# Designing an antibody against a helical face of ZapA

A glutamate juts from a helix of ZapA, a cell division protein from Bacillota, with a leucine about one turn away on either side. This mix of charge and greasy surface is the site for the antibody Fv examined here.

Target sequence: MNFPDMVQGENGLLIELRCNNTFNEQLFADITDYLNKHLSEWKTNGSIPVADAVSIFNLIDDLAGGNRFLSEKTALRVEDAALEIQDIISELEP

Starting design: VH: EVQLVESGGGLVQPGGSLKLSCAASGFTFSKYLMNWVRQAPGKGLEWVARIGPKVFYYDTYYADSVKDRFTISRDDSKNTAYLQMNNLKTEDTAVYYCARLNYPDGGSIDYWGQGTLVTVSS VL: QTVVTQEPSLTVSPGGTVTLTCGSSTGASVEDLVYNWVQQKPGQAPRGLIGSTSNRLSGTPARFSGSLLGGKAALTLSGVQPEDEAEYYCLLRLVTSGVFGGGTKLTVL

Computed backbone of the complex, before any changes:
């Protein structure tokens, strides 16, 4: 499963969250592993592939946005996930 | 070492205003959610307000008892959170603590300041 | 309107085991809720003990454990020490708020 599909593909993190009110821990781990593996390369190259950049934006926007219709526990987990992604991505800042 | 230091407490008459500050050090303040929690003399803890970091657009939430009278804010460049308290009532008399919310898994309030006393009395 | 209920006081002997409980009025299953536990010794500021219902925070002694028990959150102290005499608050974490219980005063005799 490629990175855009992990994020918002048919069985991706955001689709499972929105449609099934389920935070998929394995998909989130795979997403964070992908980000951590590519950060050094992206920073060195000064560029991110367009599909990866769009997927990162959609990931943060959805996780940080409204979490209506989620159970309290799932909504709190999503809040934690948004903060974790922001921490990871902050390494791209100068 | 994580430190939180509250200040700005004091004696104020009902209907008055007061602004509390919480100076943070020993961690990257801008990445954390911050809370105010109060404790009336001889009573338990009561959550008052929360403010999110930039990624959450600095969103704010308040206990019903203080909504529309209190405003939580933060200045990440000064590593400081604030609580503006307006139209104070005698039932607002308490020690006010600032506290850091640490994540993961829905978060935990891990570090607390020493507190600052607010007394609302005629 | 959410109310979080704790035992007002408990007594335990040094070396003993005691379990503090925390229930909420939300009607939600306890597995769908997130609790913190906070310790406050007399004359001191509170400190965090347990986050995420069961996660021991930095500096929390191993004798403290958090769990779910009988539809409530629970804090168990095994091998209680005299310095554990304190007030213990549970906190129900909600996305837009938080609700503290009334606190349990633990006396070590």
């Amino acid at each position: 499963m490629n990175f855009p599909d992990m994020v918002q593909g048919e069985n991706g993190l955001l689709i499972e969250l929105r449609c099934n009110n389920t935070f998929n821990e394995q998909l989130f781990a795979d997403i964070t592993d992908y980000l951590n593996k590519h950060l050094s390369e992206w920073k060195t190259n000064g560029s991110i592939p367009v599909a990866d950049a769009v997927s990162i934006f959609n990931l943060i926007d959805d996780l940080a946005g409204g979490n209506r219709f989620l159970s309290e526990k799932t909504a709190l987990r999503v809040e934690d996930a948004a903060l974790e992604i922001q921490d990871i991505i902050s390494e791209l800042e100068p | 070492e994580v430190q939180l230091v509250e200040s700005g407490g004091g004696l104020v008459q009902p209907g008055g205003s007061l602004k509390l500050s919480c100076a943070a050090s020993g961690f990257t303040f801008s990445k954390y959610l911050m809370n105010w929690v109060r404790q009336a003399p001889g009573k338990g803890l009561e959550w008052v307000a929360r403010i999110g970091p930039k990624v959450f657009y600095y969103d704010t939430y308040y206990a019903d008892s203080v909504k529309d009278r209190f405003t939580i804010s933060r200045d990440d460049s000064k590593n400081t959170a604030y609580l503006q308290m307006n139209n104070l009532k005698t039932e607002d008399t308490a020690v006010y603590y600032c506290a850091r919310l640490n994540y993961p898994d829905g978060g935990s309030i891990d570090y607390w300041g020493q507190g600052t006393l607010v007394t609302v009395s005629s | 309107q959410t109310v979080v209920t704790q035992e007002p006081s408990l007594t335990v002997s040094p070396g003993g085991t005691v379990t503090l409980t925390c229930g909420s009025s939300t009607g939600a299953s306890v597995e769908d809720l997130v609790y913190n536990w906070v310790q406050q010794k007399p004359g001191q500021a509170p400190r965090g003990l347990i986050g995420s219902t069961s996660n021991r925070l930095s500096g929390t002694p191993a004798r403290f454990s958090g769990s779910l028990l009988g539809g409530k959150a629970a804090l168990t102290l095994s091998g209680v020490q005299p310095e554990d005499e304190a007030e213990y608050y549970c906190l129900l974490r909600l996305v837009t708020s938080g609700v503290f219980g009334g606190g349990t005063k633990l006396t070590v005799l």

All structures and outcomes come from computational prediction, and none has been checked by experiment.

Numbering runs sequentially along each chain, with no antibody scheme. Binder residues are marked VH or VL, and unmarked residues belong to ZapA. Each variant is built on and compared with the reference, the best design so far.

## VH F56Y + VH Y103R

Problem: VH F56 nestles against A64, E79, A82 and L83, while VH Y103 rests on D80 and L83. What happens when they become tyrosine and arginine?

Solution: The pair is expected to hurt and is dropped. The binder cannot be placed reliably, so there are no new contacts to show which mutation is responsible.

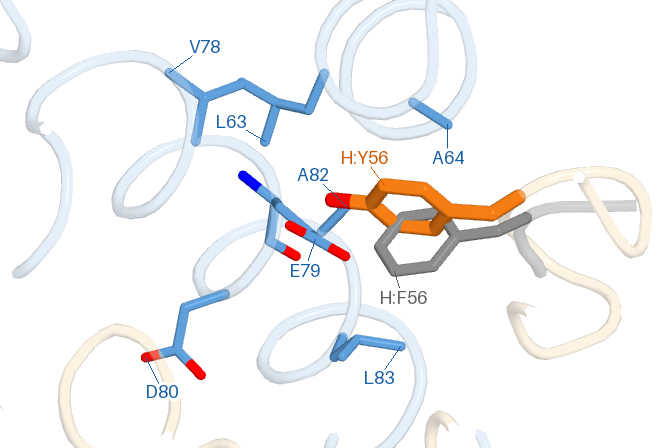
VH F56Y, with the old side chain in gray, the new one in orange and target residues, including A64, E79, A82 and L83, in blue. Dashes in these pictures mark polar contacts in a single prediction; a bond that most other predictions lack is treated as absent in the text.

## VH F56Y + VL L94I

Problem: The same tyrosine now comes with isoleucine in place of VL L94, which touches E72. How does this pairing fare?

Solution: It is expected to hurt badly, and the reference stays. Again no dependable pose emerges. Suspicion falls on the shared tyrosine, whose hydroxyl may be hard to accommodate against a largely nonpolar patch.

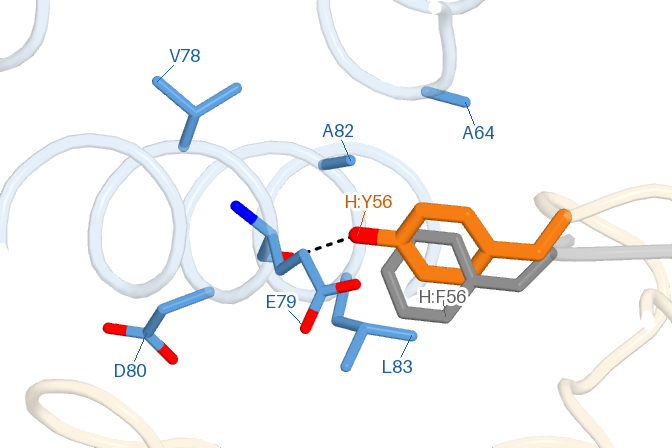
VH F56Y beside target A64, V78, E79, A82 and L83.

## VL L94I

Problem: What does isoleucine do alone at VL L94, next to E72?

Solution: Little change is expected, so leucine stays. Isoleucine keeps the E72 contact. This points to VH F56Y as the likely cause of the previous loss, although that mutation is not tested alone.

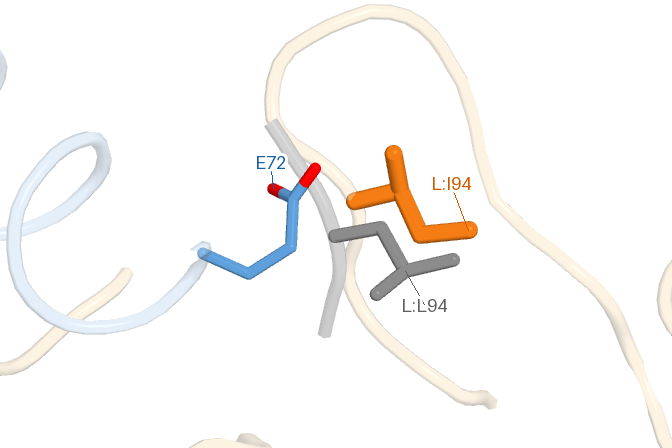
VL L94I next to target E72.

## VH G107N

Problem: VH G107, in CDR-H3, has no lasting contact with ZapA. What comes of giving it an asparagine side chain?

Solution: The mutation is expected to help and enters the reference. Asparagine reaches L76, while VH Y103 trades its contact with D80 for one with D87. The gain may come from filling unused space, adjusting the loop, or both.

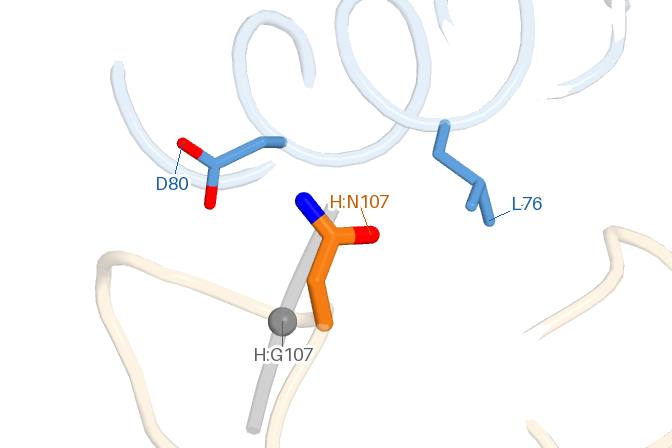
VH G107N with target L76 and D80.

## VH F56L

Problem: The ring of VH F56, in CDR-H2, covers A64, E79, A82 and L83. How does leucine compare?

Solution: The predicted effect is neutral, and phenylalanine is retained. Leucine loses only A82. Nearby, VH P53 now meets L83, and VH Y57 leans on A64 and hydrogen-bonds to D61. A nonaromatic hydrophobe seems sufficient here, perhaps because its neighbours compensate.

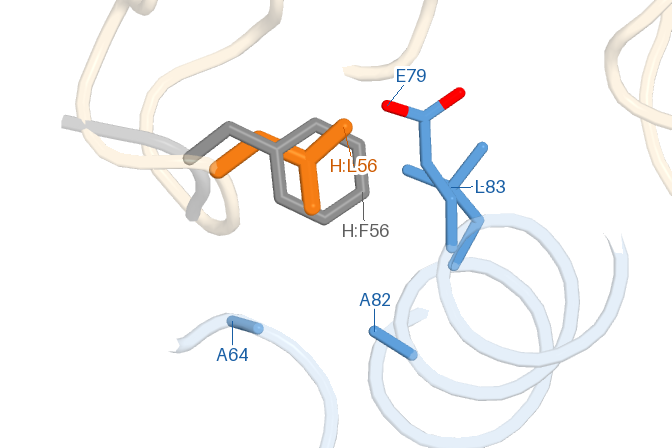
VH F56L among target A64, E79, A82 and L83.

## VL D32H + VL L94Y

Problem: VL D32 shares a backbone-to-backbone hydrogen bond with K73, and VL L94 lies against E72. What if both acquire rings?

Solution: Together they are expected to hurt, and neither is kept. Both contacts survive, but VL V95 no longer rests on E72. Removing a negative charge near K73 or crowding CDR-L3 could be the cause; this variant cannot separate them.

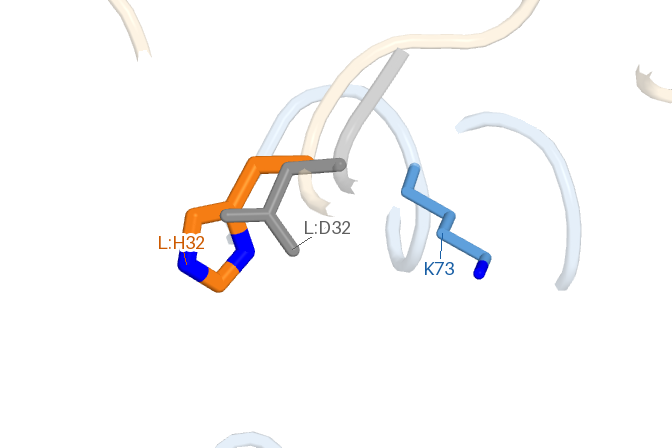
VL D32H beside target K73.

## VH Y103L

Problem: In the reference, VH Y103 lies across L83 and D87 and hydrogen-bonds to the L83 backbone. What does leucine do here?

Solution: Leucine is expected to hurt, so tyrosine stays. The new side chain touches D80 and L83 but lacks the hydrogen bond and the D87 contact. A purely greasy group may sit poorly between these aspartates.

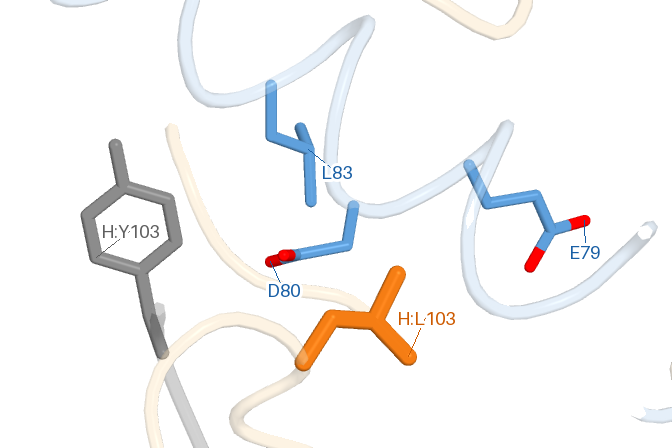
VH Y103L near target E79, D80 and L83, with the old binder overlaid on the new pose.

## VH R50H + VH N107M

Problem: VH R50 forms a salt bridge with E79, and VH N107 contacts L76. What follows from substituting histidine and methionine?

Solution: This variant is expected to hurt and is set aside. Histidine makes no consistent contact, methionine settles on D80 instead of L76, and VL V95 loses its packing against E72. Losing a positive partner for E79 is a plausible cost, but either mutation could contribute.

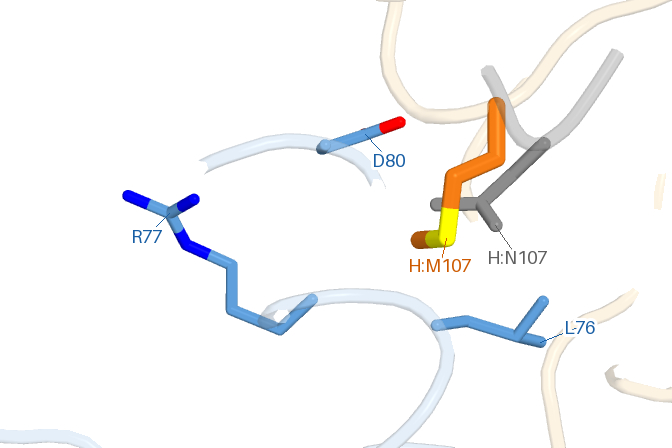
VH N107M with target L76, R77 and D80.

## VH Y103N

Problem: How does asparagine fare in place of VH Y103, over L83 and D87?

Solution: It is expected neither to help nor to hurt, leaving the reference unchanged. Asparagine touches only L83, and both the VH R50 bridge to E79 and the VL V95 packing against E72 disappear. The contacts do not explain this tolerance, though a polar group may suit the acidic surroundings better than leucine does.

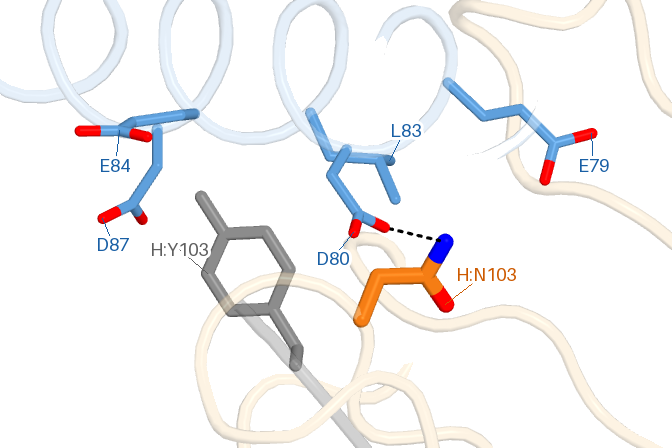
VH Y103N amid target D80, L83, E84 and D87.

## VH V55H

Problem: VH V55, in CDR-H2, sits against Q86. What is the effect of histidine?

Solution: Histidine is expected to hurt severely and is rejected. It still meets Q86, and the loss of VL V95 packing against E72 explains little, since the preceding neutral variant shares it. A rigid, polar ring may be a poor match for the nearby nonpolar surface of A64, A82 and L83.

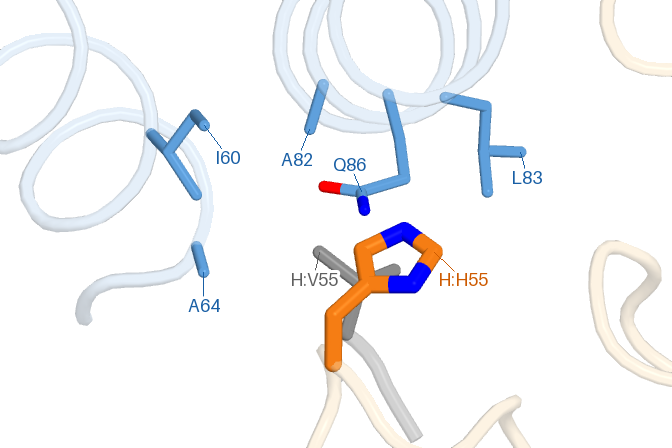
VH V55H facing target I60, A64, A82, L83 and Q86.

## VH G52K

Problem: VH G52, also in CDR-H2, makes no regular contact with the target. What happens with lysine there?

Solution: Lysine is expected to help, and this variant becomes the reference. It forms a salt bridge with E79, while VH R50 gives up its own and VL V95 eases off E72. Since one bridge replaces another, the inference is that VH position 52 offers a better approach to the glutamate.

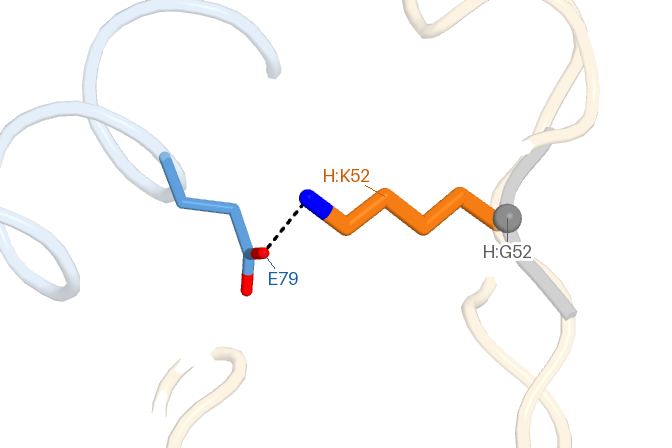
VH G52K with target E79.

## VL R93D

Problem: VL R93, in CDR-L3, lies along L76 and forms a salt bridge with E79. What does aspartate do in its place?

Solution: The charge reversal is expected to hurt greatly, so arginine remains. Aspartate only grazes L76 and cannot bridge to E79, and a new contact between VH Y103 and E84 does not make up the difference. The short acid probably both uncovers L76 and repels E79.

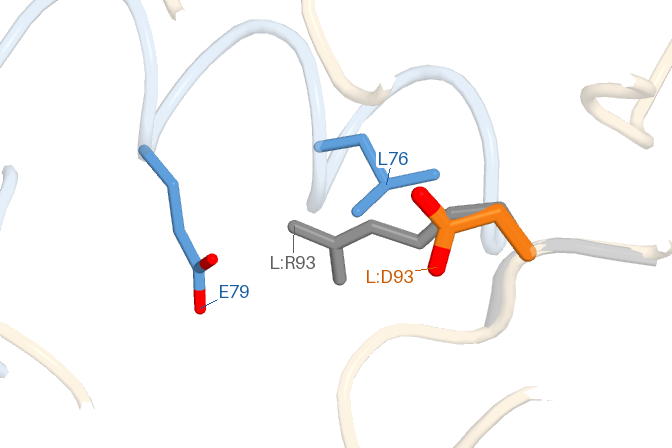
VL R93D opposite target L76 and E79.

## VH K31N

Problem: VH K31, in CDR-H1, forms a salt bridge with D87. How does asparagine compare?

Solution: No appreciable effect is expected, and lysine stays. Asparagine merely brushes L83 and D87. The lost bridge apparently contributes little, as is common for charge pairs exposed to water.

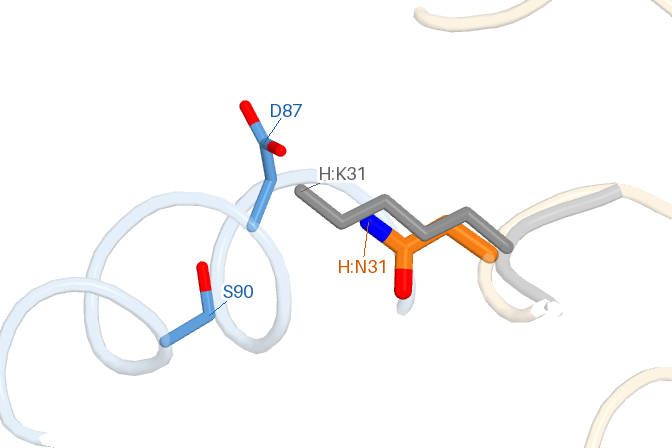
VH K31N near target D87 and S90.

## VL E31Q

Problem: VL E31, in CDR-L1, has only a glancing contact with K73 in the reference. What if glutamine removes its charge?

Solution: The prediction is essentially unchanged, and the mutation is not adopted. Glutamine skims K73 just as lightly, suggesting that the charge does little here.

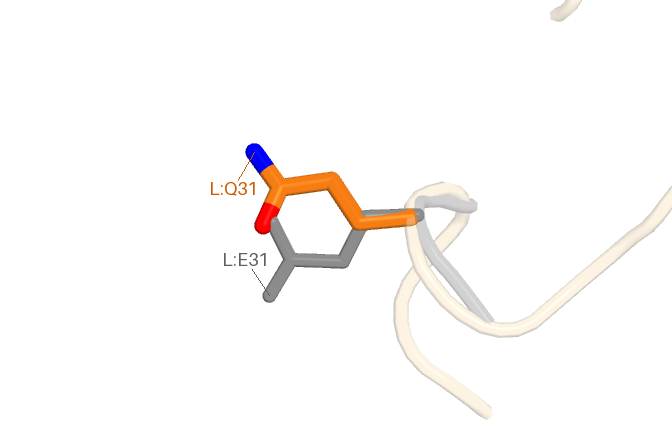
VL E31Q, with no target residue near enough to draw.

## VH V55L + VH P104G

Problem: VH V55 contacts Q86, and VH P104, in CDR-H3, rests on E84. What results from leucine at the first and glycine at the second?

Solution: The combination is expected to help, and both mutations join the reference. Leucine spans A64, A82, L83 and Q86, whereas glycine scarcely reaches D80 and E84. VL E31 regains a backbone hydrogen bond to K73, while VL D32 loses contact with S71 and VL L33 with E72. Fuller coverage of the nonpolar patch is a likely reason, but a more flexible CDR-H3 may also matter, and neither mutation is isolated.

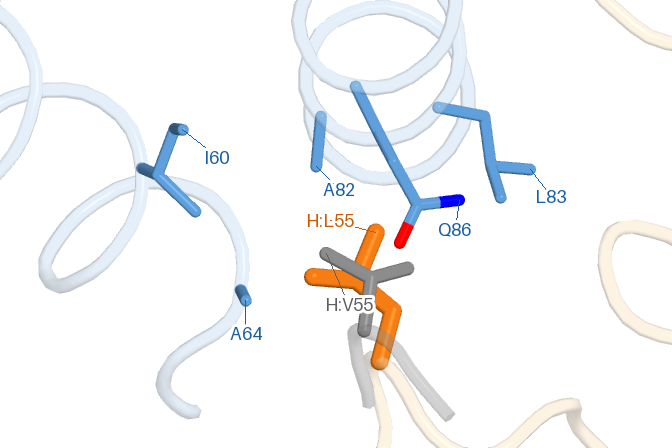
VH V55L among target I60, A64, A82, L83 and Q86.

## VH G104K + VH N107S

Problem: VH G104 lightly touches D80 and E84, and VH N107 now only skirts L76 and D80. What do lysine and serine do?

Solution: The expected net effect is negligible, so the reference stands. Lysine bridges to D87, serine hydrogen-bonds to D80, and VH Y103 also meets D80, but VL R93 loses its bridge to E79. These changes may offset one another.

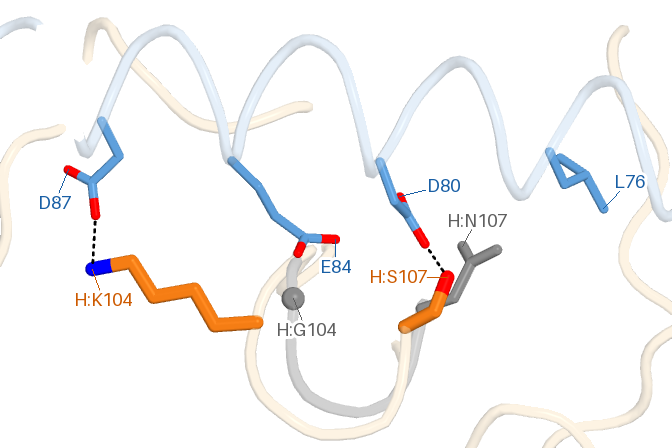
VH G104K + VH N107S with target L76, D80, E84 and D87.

## VL A28E

Problem: VL A28, in CDR-L1, has no persistent contact with ZapA. What does glutamate do there?

Solution: It is expected to make little difference and is not carried forward. The new carboxylate lies close to the like charge of E72, but water may screen the repulsion.

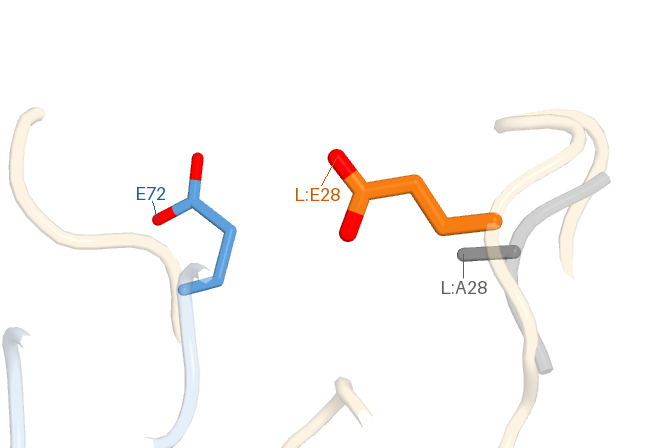
VL A28E near target E72.

## The final design

The best design carries VH G52K + VH V55L + VH P104G + VH G107N. Together these mutations are expected to help greatly relative to the start, and the interface is predicted with confidence.

Final sequence: VH: EVQLVESGGGLVQPGGSLKLSCAASGFTFSKYLMNWVRQAPGKGLEWVARIKPKLFYYDTYYADSVKDRFTISRDDSKNTAYLQMNNLKTEDTAVYYCARLNYGDGNSIDYWGQGTLVTVSS VL: QTVVTQEPSLTVSPGGTVTLTCGSSTGASVEDLVYNWVQQKPGQAPRGLIGSTSNRLSGTPARFSGSLLGGKAALTLSGVQPEDEAEYYCLLRLVTSGVFGGGTKLTVL

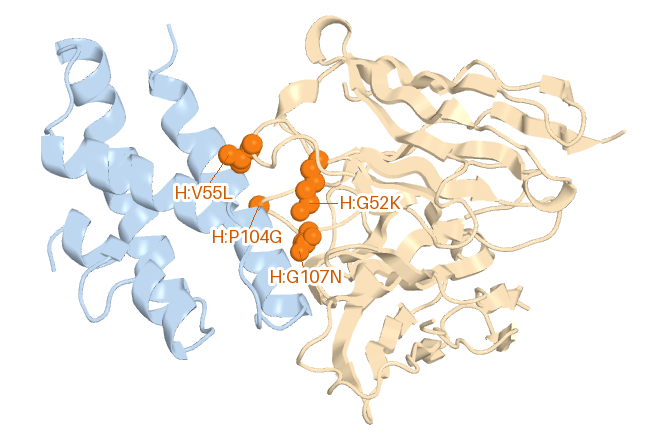
The whole final complex, with ZapA in pale blue, the binder in pale orange and side chains that differ from the start as orange spheres.

## What ZapA wants from a binder

The predictions favor long, positive side chains around E79, supplied by VH K52 and by VL R93, which also covers L76. Over A64, A82 and L83 they favor hydrophobes: leucine at VH 55, tested alongside glycine at VH 104, and phenylalanine or leucine at VH 56. In CDR-H3, tyrosine or asparagine suits VH 103, and asparagine is preferred to glycine at VH 107.

Further along the helix, VL V34, VL L94 and VL V95 provide nonpolar contacts from E72 to L76, while VL E31 and VL D32 hold K73 through backbone hydrogen bonds. The charge changes tried at VH 31, VL 28 and VL 31 matter little.

The predictions argue most strongly against aspartate at VL 93 and histidine at VH 55. They also disfavor leucine at VH 103 and, on evidence from paired mutations, tyrosine at VH 56.